A helix face rich in glycine and alanine offers a binder few side chains to grip, while its exposed backbone and polar neighbours still need hydrogen-bond partners once water is displaced. That is the problem a nanobody (VHH) meets at this site on a (2Fe-2S)-binding protein from Pseudomonadota.

Target sequence: MPDIRFIHPDGREDGFEAPDGVSLMQAATGFGVDGIIAECGGSAICATCHVYVEPRWVDRLPPPDDNEQALLDNTAAERRPTSRLSCQIRLGPELQGLTVHVPERQT

Starting nanobody: QLQLVESGGGLVQAGGSLRLSCTASGSADWMGWFRQGPGKEREFVASIFVPNGSTYYVDSVKGRFTISRDNAKNTLYLQMNSLKSEDTAVYYCAAIELIGYGSARHWGKGTRVTVSS

The predicted pose of the binder on its target:
């Protein structure tokens, strides 16, 4: 169960142990992280689960596929090189200490 | 459709205790409590990951509130101790079902907790 940390725009942090095999979005919504809306429930048809992955983690994630890339161009907050959709990040032991930043808005 | 029925709300003096219950009509992967105070947005309070019992609490309730679940009765509890006036809110039971990579969230109707000074 990896330790996951969300850093909010105001500097508040949410940190918890997440179950293996769920997405980052599923853990965030299950443990009540503000600012992860996931309007489509993680079906990869909306961009409301946007996060900024801390740079040291970016290359340790599988690259976004074409569908995620297209959705990332339509996020409410600015797309950055570190942007991912949290529903596309599957958690496992290899992501121990994963840290992401919550965008200032999702809509 | 998953149904959630809360009970146990009421009027209590500051420093007192109250236990909320939520009975679910079926299984979920997370169950938890949210609350909405007067003039505020609904906020997270606590949740439990049903398969392994892992819990998480918002900082303002850590050490005072305990979430637990009776698997046999499919019932979620929130034990609230050392209650403060700022805990006054409508408390909502929530459940999340995992569906593939997505999820479905369900809400109860809520139960009112009033903490008097």
């Amino acid at each position: 169960m990896p330790d996951i940390r969300f850093i909010h725009p105001d500097g508040r942090e949410d940190g918890f142990e997440a179950p293996d095999g769920v997405s980052l979005m599923q853990a965030a919504t299950g443990f009540g992280v503000d600012g992860i809306i996931a309007e489509c429930g993680g079906s990869a048809i909306c961009a409301t689960c946007h996060v900024y992955v801390e740079p040291r983690w970016v290359d340790r994630l599988p690259p976004p596929d074409d569908n995620e890339q297209a959705l990332l161009d339509n996020t409410a907050a600015e797309r950055r090189p570190t942007s991912r959709l949290s529903c596309q990040i599957r958690l496992g032991p290899e992501l121990q200490g994963l840290t992401v930043h919550v965008p200032e808005r999702q809509t | 459709q998953l149904q959630l029925v809360e009970s146990g709300g009421g009027l209590v003096q500051a420093g007192g205790s109250l236990r909320l219950s939520c009975t679910a009509s079926g299984s979920a992967d997370w169950m938890g409590w949210f609350r909405q105070g007067p003039g505020k947005e609904r906020e997270f309070v606590a949740s439990i990951f049903v398969p392994n019992g892992s819990t998480y609490y918002v900082d303002s309730v850590k050490g005072r509130f305990t979430i637990s679940r009776d698997n046999a009765k499919n019932t979620l509890y929130l034990q609230m101790n050392s209650l403060k006036s700022e805990d006054t809110a409508v408390y909502y039971c929530a459940a999340i079902e995992l569906i593939g990579y997505g999820s479905a969230r369900h809400w109860g109707k809520g139960t009112r907790v009033t903490v008097s000074s």

All structures and binding effects here are computed, and only experiments could confirm them. Numbering runs sequentially along each chain, not by an antibody scheme. Each variant is compared with the template, the best design so far.

## S103N

Binder Ser103, in the CDR3 loop, makes a backbone-to-backbone hydrogen bond with target Gly41. What does S103N do?

The variant ranks lower, and its position on the target is uncertain. Although the bond uses only main-chain atoms, the larger side chain may crowd this close approach. Serine stays.

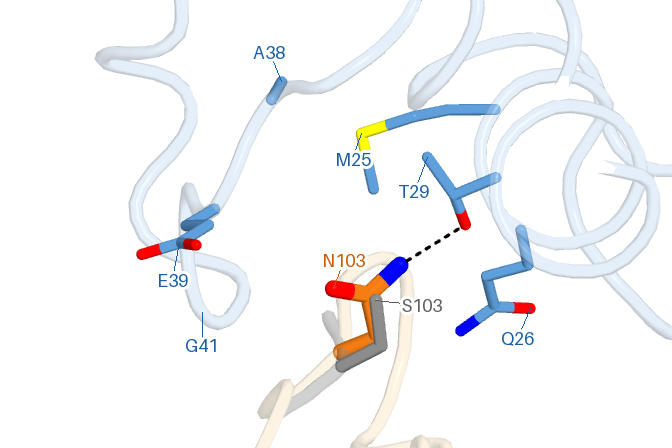
S103N, with the old side chain gray, the new one orange, and target residues including Gln26 and Gly41 blue. Here and below, any dashes link polar atoms that lie close in one sampled model; the text follows the consensus of the predictions, so the two can differ.

## L98Q

Leu98, also in CDR3, rests against Gln26 of the target helix. How does the polar replacement L98Q fare?

It ranks far lower, with no reliable binding pose. Glutamine probably makes a poor substitute for a nonpolar surface, since burying its amide costs hydration.

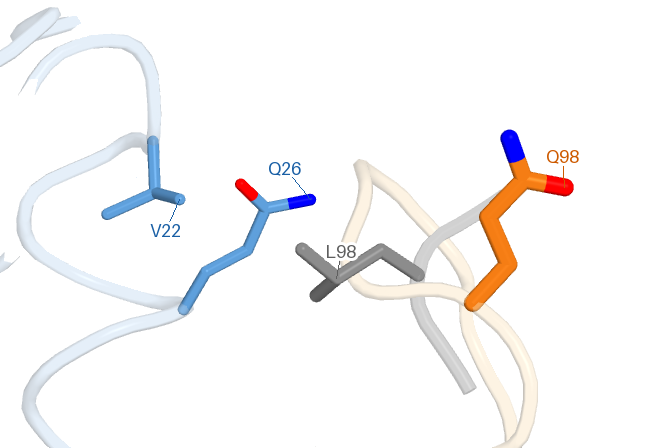
L98Q, overlaid on the template's pose, beside target Val22 and Gln26.

## Y101N

In CDR3, Tyr101 hydrogen-bonds to target Gln26 through its backbone, and both leans on and bonds to target Arg90. What follows from Y101N?

This variant ranks higher and becomes the template. Asn101 keeps both hydrogen bonds while giving up the packing against Arg90, suggesting that a small polar residue does the job without having to fit a bulky ring.

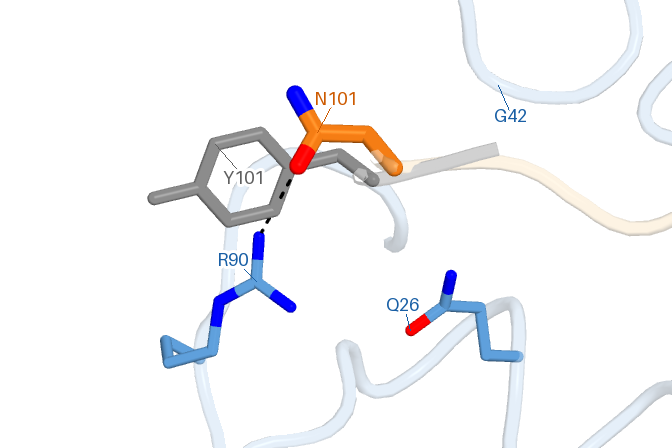
Y101N with target Gln26, Gly42 and Arg90.

## W30F/N101H

Binder Trp30, in CDR1, covers target Pro19, Val22, Gln26, Ala27, Gly30 and Phe31, while binder Asn101 bonds to target Gln26 and Arg90. Where does W30F/N101H land?

It ranks about level, so the template stands. Phe30 covers just target Gly30 and Phe31, His101 only grazes the surface, and binder Leu98 gains contact with target Val22. The mutations could each be neutral or could cancel out.

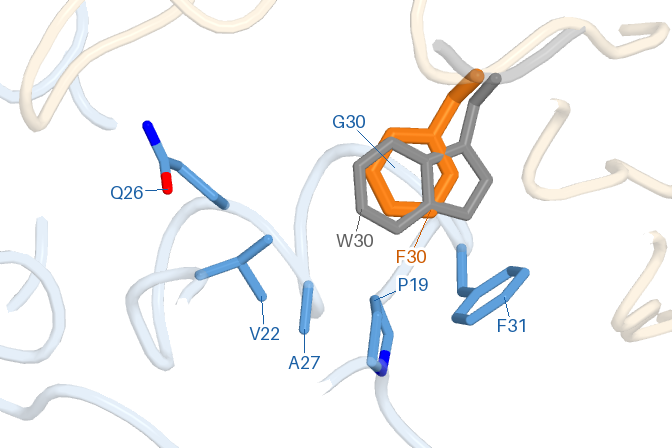
The W30F part of the pair, with target residues including Pro19, Gly30 and Phe31.

## L98F

What if binder Leu98, lying against target Gln26, stays hydrophobic but grows through L98F?

The design ranks far lower and has no dependable placement. Taken with the glutamine result, this suggests that both the shape and the nonpolar character of leucine matter.

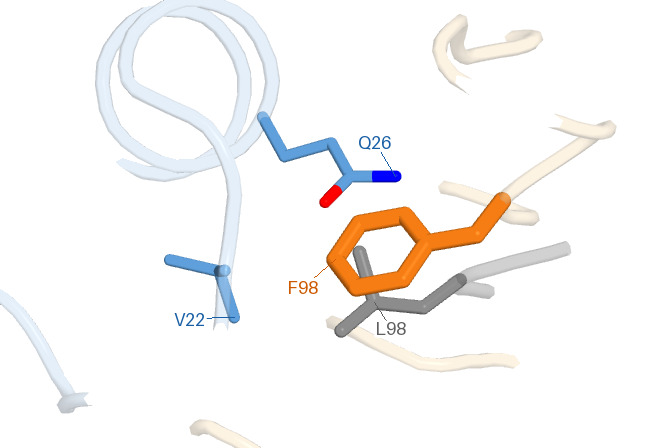
L98F beside target Val22 and Gln26.

## W30F

Binder Trp30 still reaches from target Pro19 and Val22 across the helix to Phe31. What does W30F do alone?

It ranks higher and is carried forward. The smaller ring sits on target Gly30 and Phe31, while binder Asn101 gains a backbone hydrogen bond to target Ser23, touches target Cys87 and bonds to its backbone. Less bulk may let CDR3 settle differently. By inference, His101 offset this benefit in the earlier pair.

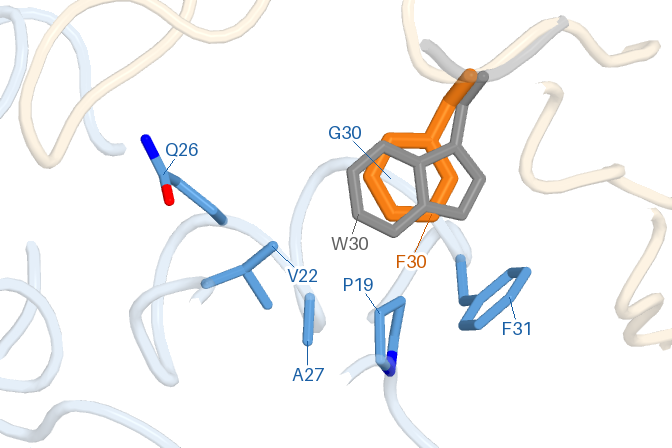
W30F with target Pro19, Val22, Gln26, Ala27, Gly30 and Phe31.

## F30M

The binder's Phe30 ring lies over target Gly30 and Phe31. How does a flexible chain, introduced by F30M, compare?

Methionine ranks far lower, and no clear pose emerges. A flat, rigid ring probably suits the patch that glycine leaves open beside an aromatic neighbour.

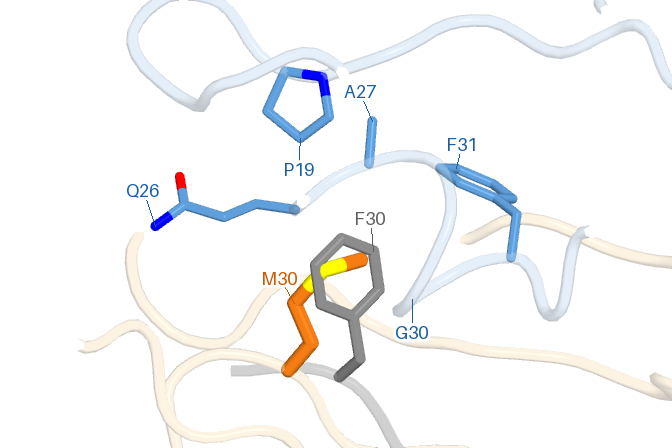
F30M near target residues including Ala27, Gly30 and Phe31.

## N101T

Binder Asn101 now hydrogen-bonds to target Ser23, Cys87 and Arg90. What happens with another small polar residue, in N101T?

The variant ranks lower. Thr101 bonds instead to target Gln26 and the Gly42 backbone, and binder Tyr56 loses its packing against target Asp14. Threonine's short, branched side chain may be unable to reach asparagine's partners.

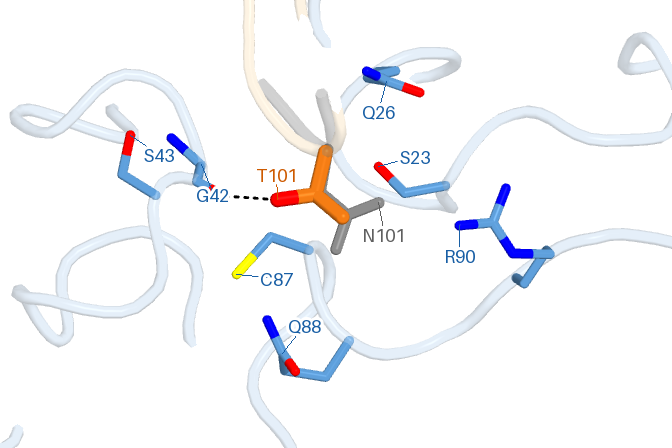
N101T among target residues including Ser23, Gln26, Gly42, Cys87 and Arg90.

## F49G

Phe49, in the binder's CDR2, presses against target Pro19. What comes of removing its side chain with F49G?

The result ranks far lower, without a trustworthy pose. Aromatic rings pair well with proline, and glycine likely both empties that contact and loosens the loop.

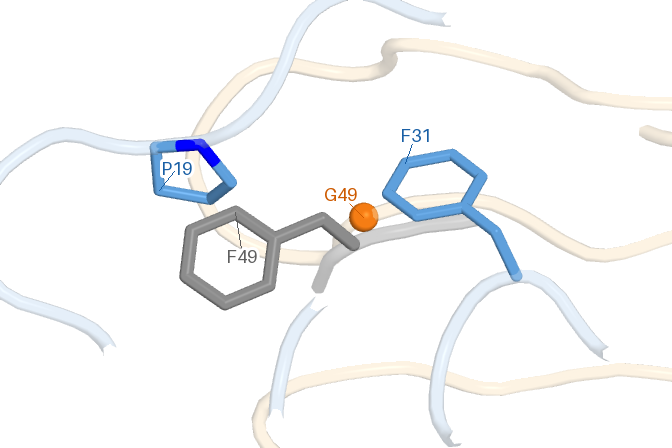
F49G with target Pro19 and Phe31.

## S47E

At the base of CDR2, Ser47 hydrogen-bonds to the backbone of target Gly30. How does S47E rank?

Far lower, and the complex cannot be modelled with confidence. Glutamate is longer, charged and unable to donate a hydrogen bond, so it probably fits badly against a backbone carbonyl.

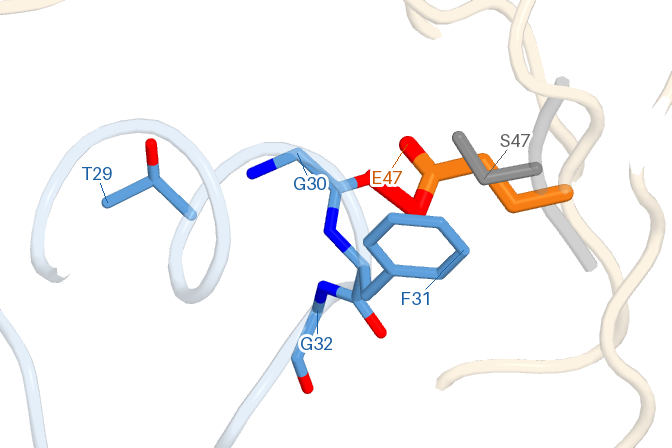
S47E facing target Thr29, Gly30, Phe31 and Gly32.

## N101I

Binder Asn101 makes polar links to target Ser23, Cys87 and Arg90. What is the effect of the hydrophobic mutation N101I?

It ranks lower. Ile101 bonds through its backbone to target Ser23 and Gln26 and touches Gly42, but leaves Cys87 and Arg90. Binder Ser103 regains its bond to target Gly41, while binder Tyr56 loses packing against target Asp14. Isoleucine, like threonine, branches next to the backbone, which may be the shared handicap.

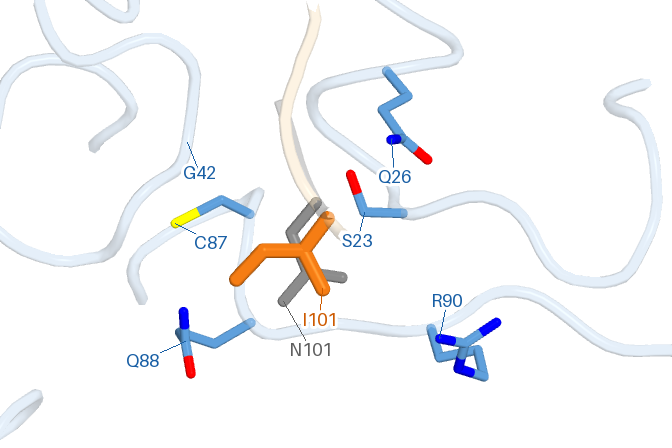
N101I among target residues including Ser23, Gln26, Gly42 and Arg90.

## T55N

Thr55, in CDR2, only brushes target Phe31. Does T55N change the ranking?

The variant ranks higher and takes over as template. Asn55 is just as peripheral, and binder Asn101 loses its hydrogen bond to target Cys87, so the contacts do not explain the gain.

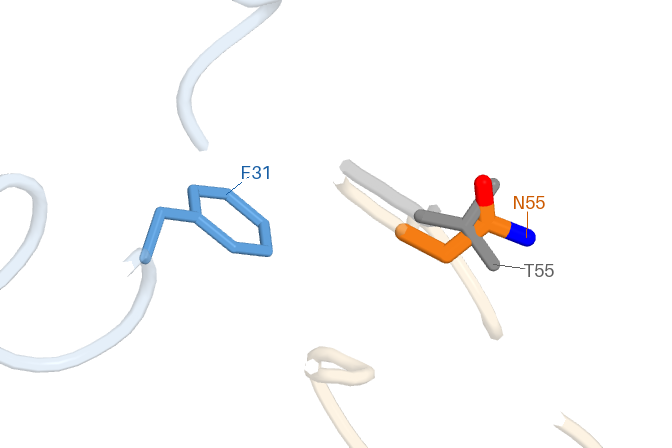
T55N near target Phe31.

## S54M

Next door, binder Ser54 has only glancing contact with target Met1 and Phe31. What does the longer reach of S54M bring?

The ranking is essentially unchanged, and serine is kept. Met54 lies against target Met1, Glu17, Ala18 and Pro19, but ordering a flexible chain at the rim may cost as much as those contacts return.

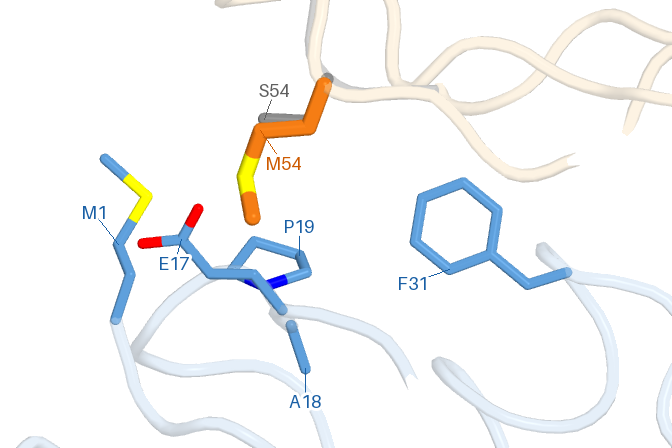
S54M with target Met1, Glu17, Ala18, Pro19 and Phe31.

## F30A/I96P

Binder Phe30 covers target Gly30 and Phe31, and Ile96, early in CDR3, meets target Thr29 and Gly30. How does F30A/I96P fare?

The pair ranks far lower, leaving the binding mode unresolved. Alanine removes the ring and proline may distort CDR3, but their effects cannot be separated here.

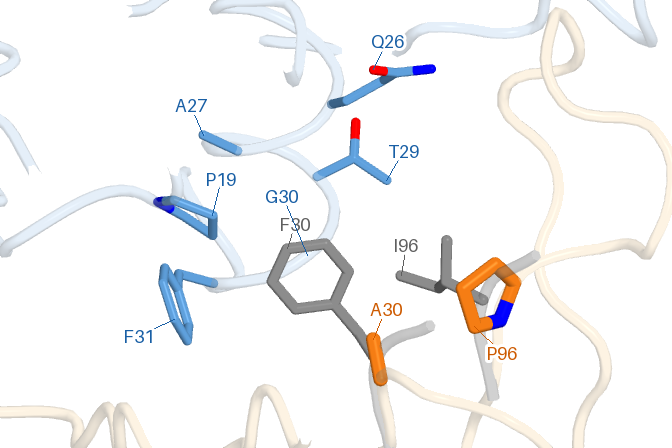
F30A/I96P, overlaid on the template's pose, near target residues including Thr29, Gly30 and Phe31.

## F49Y

What if F49Y adds a hydroxyl to the binder ring that rests on target Pro19?

The two designs rank about equally, and phenylalanine remains. Tyr49 holds the same proline contact, suggesting that the ring is what counts.

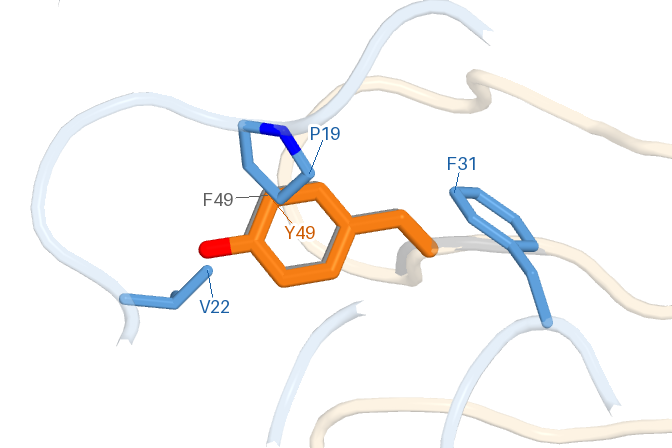
F49Y beside target Pro19, Val22 and Phe31.

## S47F

Binder Ser47 still bonds to the target's Gly30 backbone. Where does a large, uncharged replacement, S47F, place the design?

It ranks far lower, with no convincing docked arrangement. Both phenylalanine and glutamate add bulk and remove the hydroxyl, so either crowding or the lost bond could be responsible.

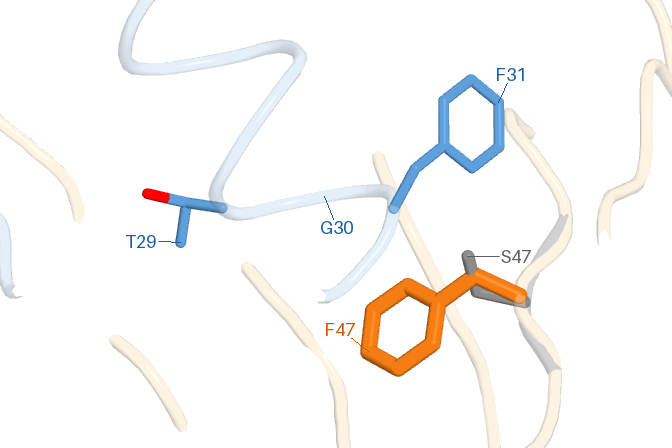
S47F, overlaid on the template's pose, facing target Thr29, Gly30 and Phe31.

## I96D/N101M

Binder Ile96 contacts target Thr29 and Gly30, while binder Asn101 bonds to target Ser23 and Arg90 and touches Cys87. What results from I96D/N101M?

The pair ranks higher and becomes the template. Asp96 scarcely reaches the helix. Met101 bonds through its backbone to target Ser23 and Gln26 and nestles against Ser23, Gln88, Ile89 and Arg90, and binder Ser103 recovers its bond to target Gly41. A long, unbranched chain plausibly reaches surface that threonine and isoleucine miss, although neither mutation is tested alone.

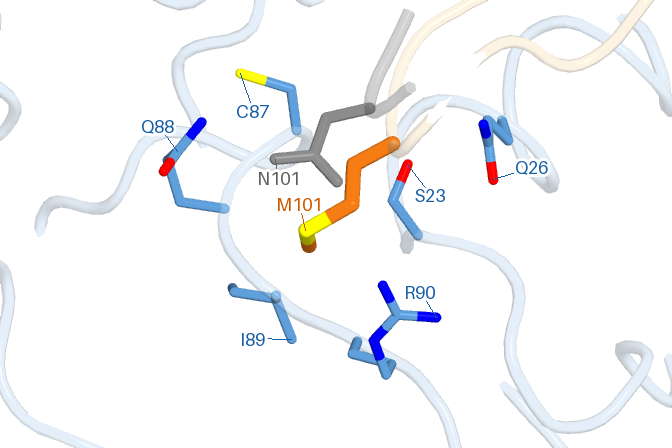
The N101M part of the pair, with target residues including Ser23, Gln88, Ile89 and Arg90.

## What the predictions favor

The best design carries W30F/T55N/I96D/N101M. It ranks far higher than the start, and its interface is predicted with confidence.

Final sequence: QLQLVESGGGLVQAGGSLRLSCTASGSADFMGWFRQGPGKEREFVASIFVPNGSNYYVDSVKGRFTISRDNAKNTLYLQMNSLKSEDTAVYYCAADELIGMGSARHWGKGTRVTVSS

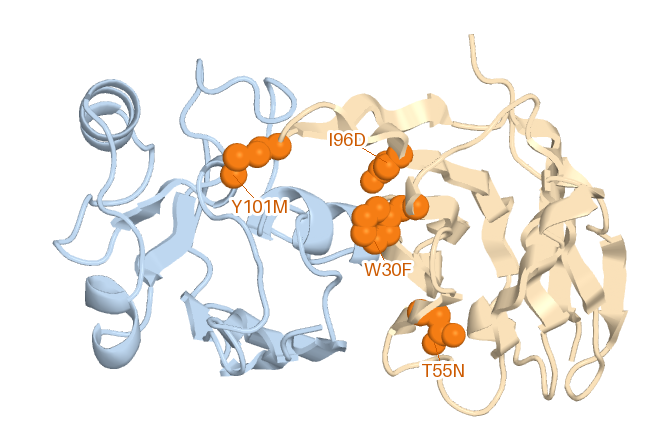
The final complex, with the target pale blue, the binder pale orange and side chains that differ from the start as orange spheres.

The predictions favor a close fit around the target helix. On the binder, that means phenylalanine at 30 over target Gly30 and Phe31, a small serine at 47 bonding to the helix backbone, an aromatic ring at 49 on target Pro19, and leucine at 98 against target Val22 and Gln26. The backbone of binder residues 100 to 102 engages target Gln26, with serine preferred to asparagine at 103. Position 101 does well with asparagine, or with methionine alongside Asp96, and Asn55 helps for no evident reason.

Binder Phe44 and Tyr56 also contact target Phe31, and binder Tyr56 and Arg105 bond to target Asp14 and Thr29 respectively, though no variant tests them.

The predictions argue against bulk at 47, losing the ring at 30 or 49, a polar or aromatic residue at 98, and branching next to the backbone at 101. Extra contact at the rim, as at 54, brings no predicted gain in binding by itself.